# Side-chain replacements in a minibinder against a Christensenella protein

The target is the transposon-transfer assisting protein from Christensenella.

Target sequence: MEYFTVEETNLICIYDIRTRAGLLRDLYAATEDVYDPELLEVFKAVIHKLEGLTDGEYLELAPGLVPADDLEVDA

Starting binder sequence: MEEEEESEEERELKREILKHLRRFLKLLFRARKAKNKEDYEKILEKLDELEEELEELAKEVTNAELKEKAEKLIKRVRIAKEYIEKAIASQ

Predicted structure:
């Protein structure tokens, strides 16, 4: 079961993914500069999913965010 | 009055990075739907163009955090190009 889509994973991977809190902080800040509504929806979807995780759950998912071949991200 | 001129320029560069991110995500979606070698080749050409624009943008950015984001996006683009090149070779 894939938690993040391919698009969401590639968005996440340009930010610091070491902690859930740090990633959320970066994403909240980034949305202030997002004016394209389609891109904003990807940001919001990622933020919503991250808000629904505990820090522990996030850390279980984080290794899967950067597999050897990102276009085929399968958990 | 001029203490934040770089800040305004860097704000525009933030928006340019996000614009390129959107272009990249659309190309990824197209690559997942590609049906033949010619589709992949067209996407690869656009990814080449995107990579060049991002490299030019990264040279302009003096803010370390923005430069790092641009560099990470360039890395994601290169990974996608390698995937598409592999897909073309397997045709």
């Amino acid at each position: 079961m894939e938690y993040f889509t391919v698009e969401e994973t590639n968005l996440i991977c340009i930010y610091d993914i070491r902690t859930r809190a740090g990633l959320l902080r970066d994403l909240y800040a980034a949305t202030e500069d997002v004016y394209d509504p389609e891109l904003l929806e990807v940001f919001k979807a990622v933020i919503h999913k991250l808000e629904g995780l505990t820090d522990g759950e996030y850390l279980e998912l984080a290794p899967g965010l950067v597999p050897a071949d990102d276009l085929e991200v399968d958990a | 009055m001029e203490e934040e001129e770089e800040s305004e320029e860097e704000r525009e560069l933030k928006r340019e990075i996000l614009k390129h991110l959107r272009r990249f995500l659309k190309l990824l979606f197209r690559a997942r739907k590609a049906k033949n070698k010619e589709d992949y080749e067209k996407i690869l050409e656009k990814l080449d163009e995107l990579e060049e624009e991002l490299e030019e943008l990264a040279k302009e950015v003096t803010n370390a955090e923005l430069k790092e984001k641009a560099e990470k996006l360039i890395k994601r683009v290169r990974i996608a190009k390698e995937y598409i090149e592999k897909a073309i070779a397997s045709q």

Every structure and outcome here is a model's prediction, not an experimental result.

## Leucine 28 to phenylalanine, lysine 72 to valine, leucine 73 to phenylalanine

With these binder replacements, the predicted grip on the target loosens sharply relative to the starting design. Originally, binder Leu28 rests on target Asn10, while binder Lys72 and Leu73 meet target Ile14. The variant cannot be placed reliably; the new rings may crowd the interface, but no single replacement can be blamed.

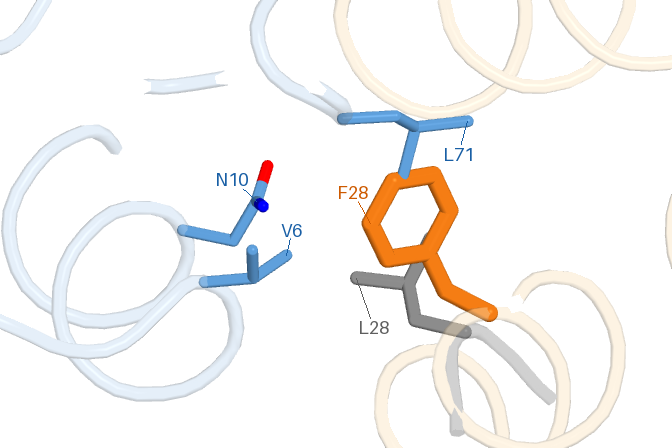
Leucine 28 to phenylalanine, overlaid on the earlier pose, with the old side chain gray, the new orange, and target Val6, Asn10 and Leu71 blue. Dashes in these pictures mark polar contacts in a single prediction; some don't hold up in repeat predictions, and the text doesn't count them.

## Lysine 72 to arginine, glutamate 82 to lysine, lysine 86 to arginine

Against the starting design, predicted binding favors this variant, which becomes the best design so far. Binder Arg72 keeps lysine's packing and adds hydrogen bonds to the backbone of target Ile14 and Tyr15, a role suited to its donor-rich tip. From previously idle positions, binder Lys82 touches target Val73 and binder Arg86 hydrogen-bonds to the target's Asp74 backbone. Any of these could contribute.

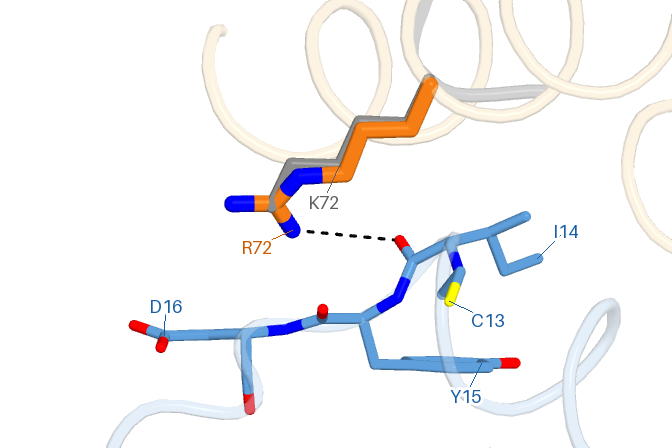
Lysine 72 to arginine beside target Ile14 and Tyr15.

## Phenylalanine 24 to glutamine, arginine 86 to asparagine

The computed binding verdict is much worse than for the best design so far. Beforehand, binder Phe24 lies against target Asn10 and binder Arg86 reaches the target's Asp74 backbone. No dependable pose emerges afterward, so lost ring packing and shortened reach remain conjectures.

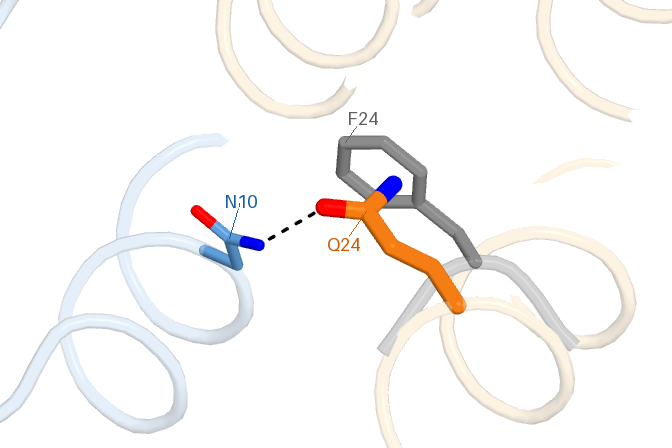
Phenylalanine 24 to glutamine beside target Asn10.

## Leucine 21 to valine, arginine 22 to asparagine

By the model's reckoning, this variant binds far more weakly than the best design so far. Binder Leu21 nestles among target Leu11, Ile14, Leu39 and Phe43, and binder Arg22 forms a salt bridge with target Asp36. The variant's placement is uncertain, but valine plausibly underfills that hydrophobic patch, and neutral asparagine cannot form the bridge.

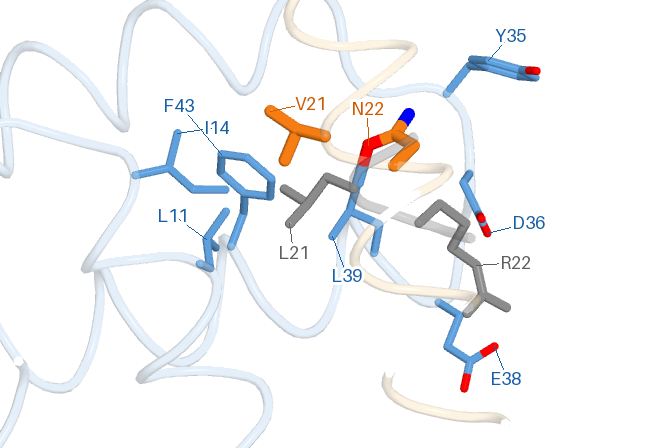
Leucine 21 to valine and arginine 22 to asparagine near target Ile14, Asp36, Leu39 and Phe43.

## Leucine 18 to valine, leucine 28 to methionine

The modelled grip loosens greatly. In the best design so far, binder Leu18 fits against target Asp33, Val34, Leu39 and Phe43, and binder Leu28 against target Asn10. Valine may be too short, but the variant has no trustworthy pose and methionine could also matter.

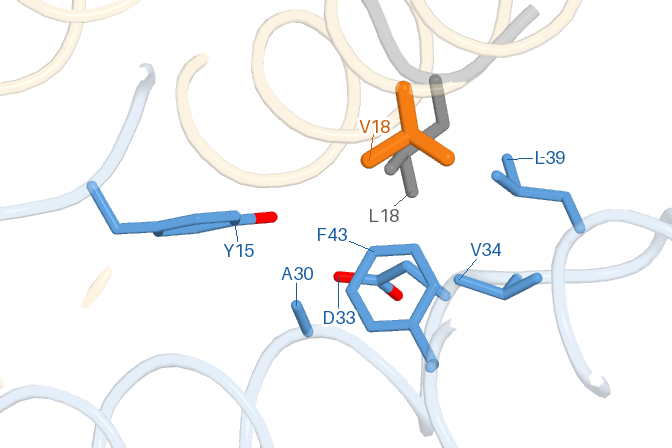
Leucine 18 to valine among target Asp33, Val34, Leu39 and Phe43.

## Arginine 15 to glutamine

Against the best design so far, the predicted binding advantage goes to this variant, which is carried forward. Gln15, in the binder's first helix, keeps arginine's contact with target Tyr35 and adds a hydrogen bond to the target's Asp33 backbone. The shorter amide probably sits at a better distance for that bond.

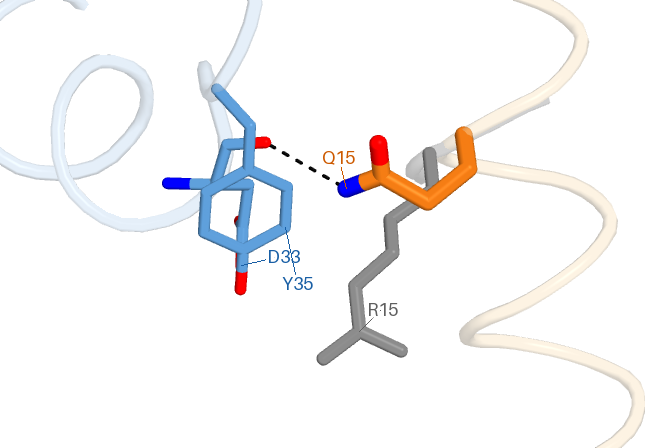
Arginine 15 to glutamine beside target Asp33 and Tyr35.

## Serine 7 to glutamate, arginine 76 to glutamine

Computed binding worsens substantially. Binder position 7, in a loop, has no lasting target contact either way. In the binder's third helix, Gln76 still lies against target Asn10 and Cys13, but hydrogen-bonds to that asparagine's backbone in place of arginine's bond to the residue. These modest differences do not explain so large a loss.

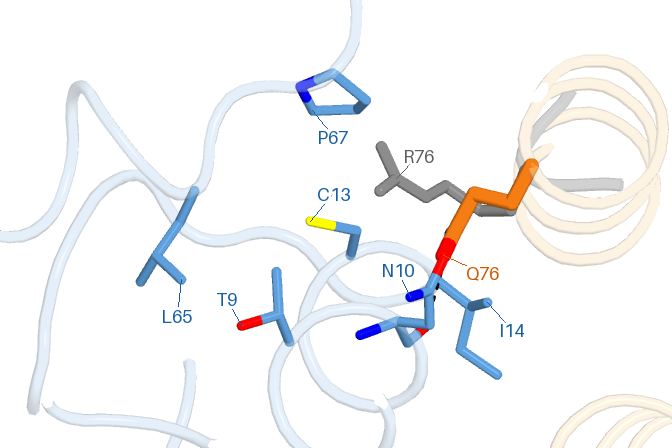
Arginine 76 to glutamine beside target Asn10 and Cys13.

## Arginine 32 to serine, arginine 72 to asparagine, isoleucine 79 to phenylalanine

The model rates this variant a weaker binder than the best design so far. Binder Ser32 loses arginine's faint contact with target Val6 and Glu7, while binder Asn72 retains the packing and backbone bond at target Ile14. Binder Phe79 rests on target Asp69, which isoleucine only grazes. Removing positive charge opposite an acidic target may contribute.

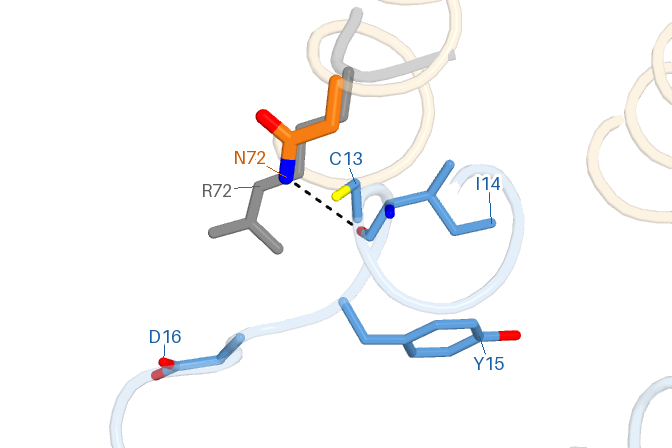
Arginine 72 to asparagine beside target Ile14 and Tyr15.

## Phenylalanine 29 to leucine, arginine 72 to leucine, isoleucine 79 to valine

The predicted grip loosens. Binder Leu72 touches target Cys13 and Ile14 without arginine's hydrogen bond, and binder Val79 makes no lasting contact. The pose shifts: binder position 29 moves from skimming target Glu7 to meeting target Glu38, Leu39 and Val42, while binder Gln15 and Leu18 release target Asp33. The new packing apparently does not compensate.

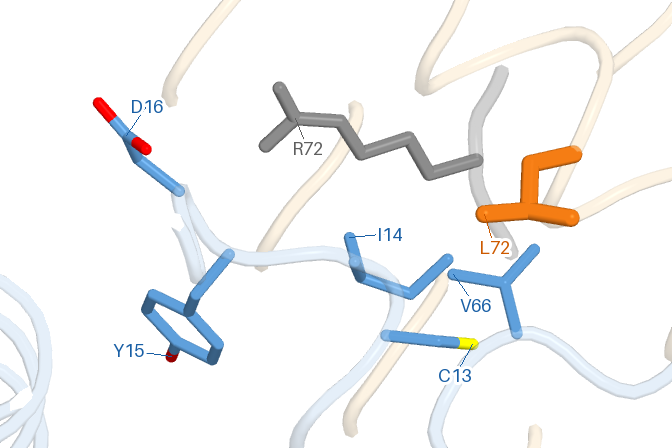
Arginine 72 to leucine beside target Cys13 and Ile14.

## Leucine 21 to isoleucine, arginine 72 to isoleucine, isoleucine 79 to valine

In predicted binding, the best design so far has a large advantage. There, binder Leu21 occupies the target's hydrophobic patch, binder Arg72 bonds to the target's Ile14 backbone, and binder Ile79 brushes target Pro67 through Asp69. The variant finds no convincing placement; altered branching and a missing hydrogen-bond donor are both possible causes.

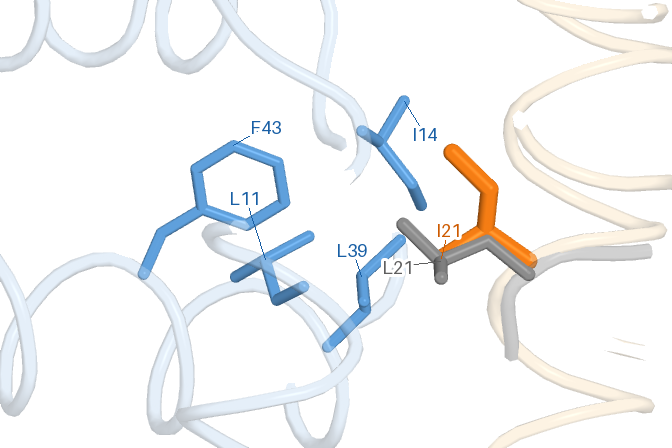
Leucine 21 to isoleucine among target Leu11, Ile14, Leu39 and Phe43.

## Leucine 28 to asparagine, leucine 73 to tryptophan

The verdict on modelled binding is a steep decline. Binder position 28 leaves target Asn10 and only grazes target Leu71. Binder Trp73 spreads beyond target Ile14 onto Cys13 and Pro67. Its bulk may drive the accompanying pose shift, which brings binder Leu18 and Arg22 to target Tyr15 and pulls binder Gln15 and Leu18 off target Asp33.

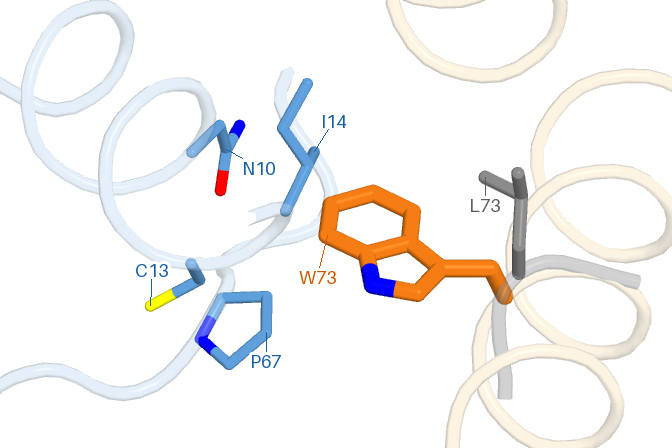
Leucine 73 to tryptophan near target Cys13, Ile14 and Pro67, with the old binder overlaid on the new pose.

## Lysine 14 to alanine, arginine 22 to tyrosine

This variant is predicted to bind far more weakly than the best design so far. Binder Ala14 gives up lysine's salt bridge to target Asp33. Binder Tyr22 exchanges arginine's salt bridges with target Asp36 and Glu38 for hydrogen bonds, and touches target Leu39, which binder Leu18 loses. This acidic stretch seems to prefer positive partners, though the replacements are not separated.

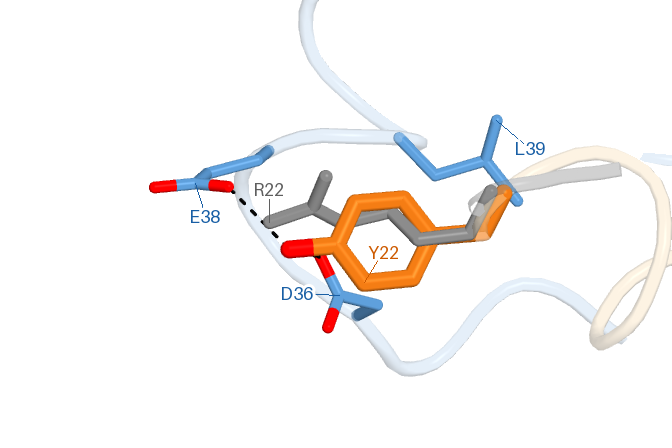
Arginine 22 to tyrosine beside target Asp36, Glu38 and Leu39.

## Leucine 25 to isoleucine

The computed grip slackens. Binder Leu25 touches target Glu7, Leu11 and Val42, whereas isoleucine reaches only the glutamate. Binder Leu28 gains contact with target Glu7, but binder Arg72 loses its backbone bond to target Ile14. Branching nearer the main chain probably fits less well here.

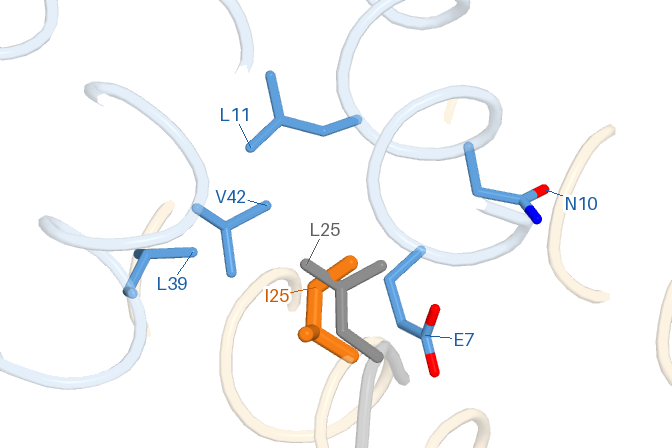
Leucine 25 to isoleucine near target Glu7, Leu11 and Val42.

## Leucine 25 to phenylalanine

Predicted binding strongly favors the best design so far. Binder Phe25 gains target Asn10 and Leu39 but loses Val42. Elsewhere, binder Gln15 loses its bond to target Asp33, binder Leu18 its contact with target Leu39, and binder Arg22 its bridge to target Asp36. The ring may wedge the first helix away from its partners.

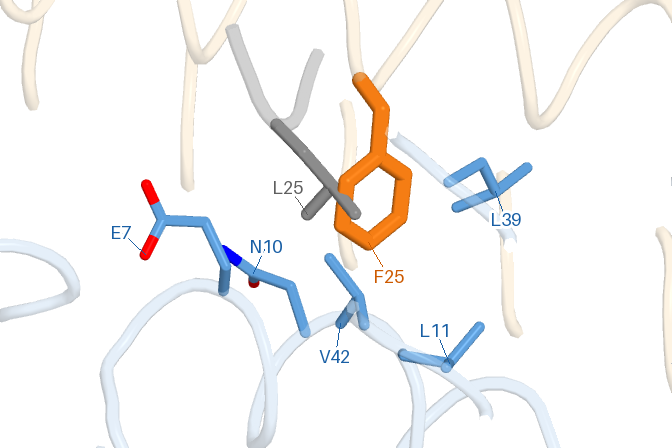
Leucine 25 to phenylalanine near target Glu7, Asn10, Leu11 and Leu39.

## Lysine 69 to isoleucine, lysine 75 to arginine

The computed binding verdict is an improvement, and both replacements are carried forward. Binder Ile69 keeps lysine's contact with target Tyr15 and adds target Ile14, although binder Leu21 loses target Leu11. Binder position 75 has no persistent contact before or after. Added hydrophobic packing is the likelier explanation, but neither replacement is tested alone.

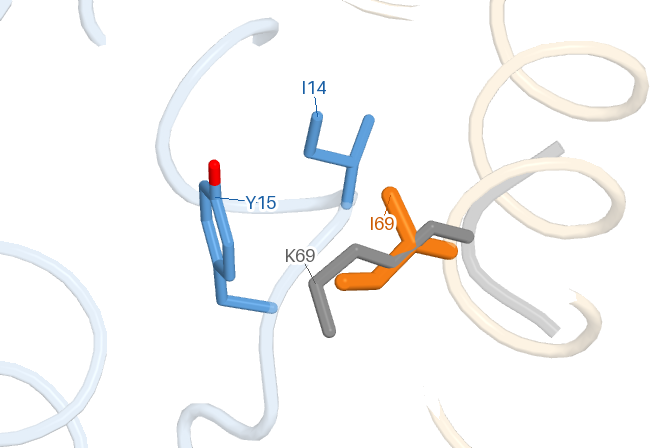
Lysine 69 to isoleucine beside target Ile14 and Tyr15.

## Arginine 11 to glutamine, arginine 22 to lysine

By the model's estimate, this variant binds about as well as the best design so far; it is not carried forward. Binder Lys22 preserves the salt bridges to target Asp36 and Glu38, suggesting that either positive side chain serves. Binder position 11 gains only a glancing contact with target Asp33.

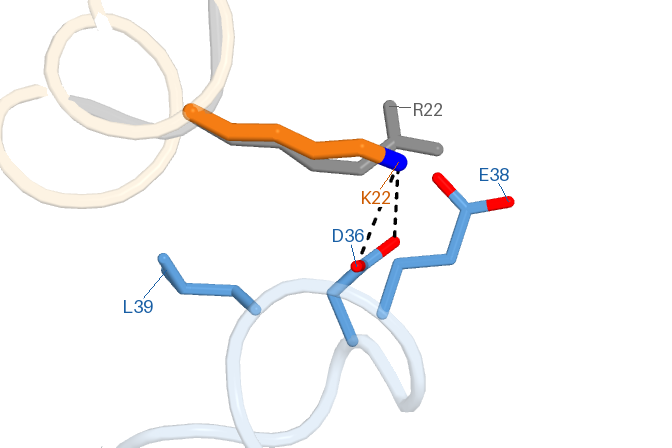
Arginine 22 to lysine beside target Asp36 and Glu38.

## Phenylalanine 29 to arginine, glutamate 65 to histidine

The predicted grip neither tightens nor loosens appreciably, so the best design so far stays. Binder Arg29 turns a marginal contact with target Glu7 into a salt bridge, and binder His65 removes a negative charge near target Asp26. Both look favorable, so the contacts leave the tie unexplained.

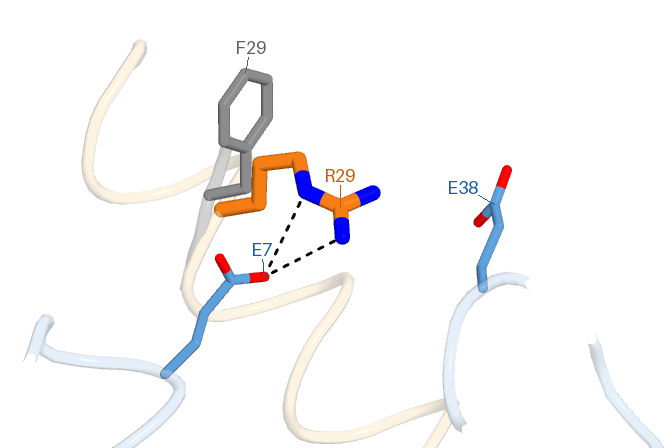
Phenylalanine 29 to arginine near target Glu7 and Glu38.

## Phenylalanine 29 to tyrosine, arginine 76 to tyrosine

The best design so far holds a wide lead in modelled binding. The variant docks differently: binder position 76 leaves target Asn10 and Cys13 for Glu7, Leu11 and Leu39, hydrogen-bonding to the glutamate. Binder position 29 skims target Pro67 instead of Glu7. Both variants lacking binder Arg76 fare badly, suggesting an anchoring role, though each carries another replacement.

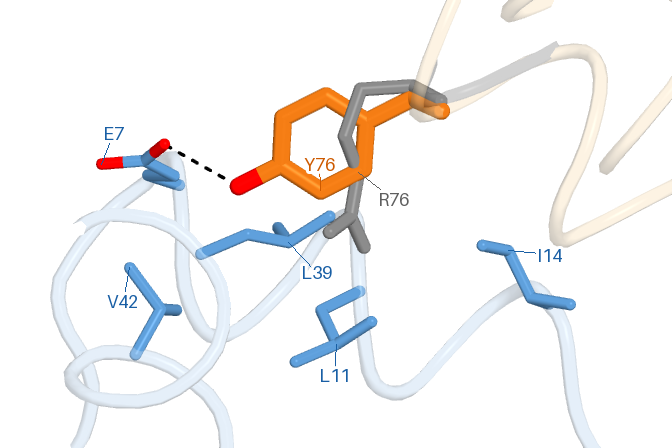
Arginine 76 to tyrosine near target Glu7, Leu11 and Leu39, with the old binder overlaid on the new pose.

## Leucine 25 to threonine

Computed binding worsens sharply. Binder Thr25 loses leucine's packing against target Glu7 and only brushes target Leu39 and Val42. Binder Leu18 releases target Val34, while binder Ile79 gains target Pro67. Together with isoleucine and phenylalanine, small polar threonine suggests that this site needs leucine's particular size and shape.

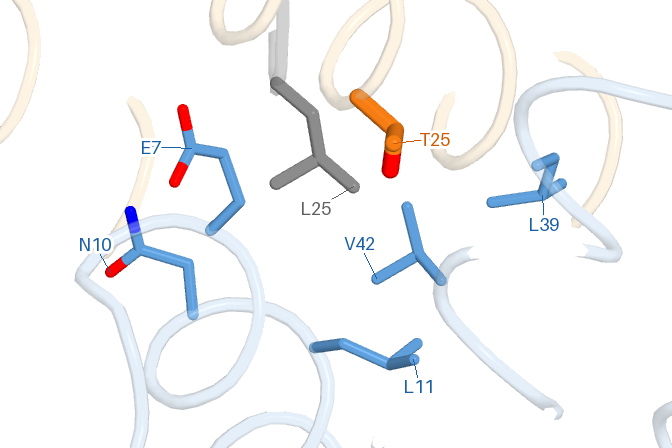
Leucine 25 to threonine near target Glu7, Leu39 and Val42.

## The final design

The best design overall: MEEEEESEEERELKQEILKHLRRFLKLLFRARKAKNKEDYEKILEKLDELEEELEELAKEVTNAELKEIAERLIRRVRIAKKYIERAIASQ

It is predicted to bind far better than the start. It carries arginine 15 to glutamine, lysine 69 to isoleucine, glutamate 82 to lysine, and lysines 72, 75 and 86 to arginine.

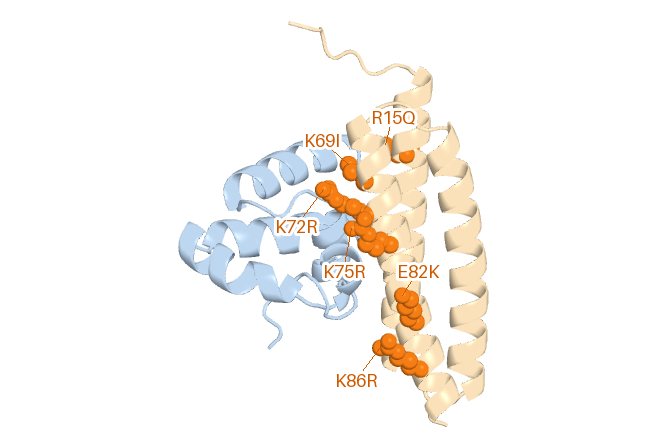
The final complex, with the target pale blue, the binder pale orange, and side chains that differ from the start as orange spheres.

## What this target wants from a binder

On the binder's first helix, the predictions favor leucines at 18 and 21 against the target's hydrophobic patch around Leu39, and leucine at 25 beside target Glu7. Single replacements support binder Leu25 and Gln15, whose amide bonds to the target's Asp33 backbone. Other preferences rest on combined replacements: binder Lys14 facing target Asp33, arginine or lysine at binder position 22 facing target Asp36 and Glu38, and binder Phe24 and Leu28 covering target Asn10.

On the third helix, the predictions favor binder Ile69, Arg72 and Leu73 around target Ile14, with the arginine bonding to its backbone, and binder Arg76 bonding to target Asn10.

They disfavor exchanging the interface leucines for beta-branched or bulky aromatic residues, and stripping positive charge from contacting positions. New contacts tend not to help when they displace the first helix from target Asp33 and Val34.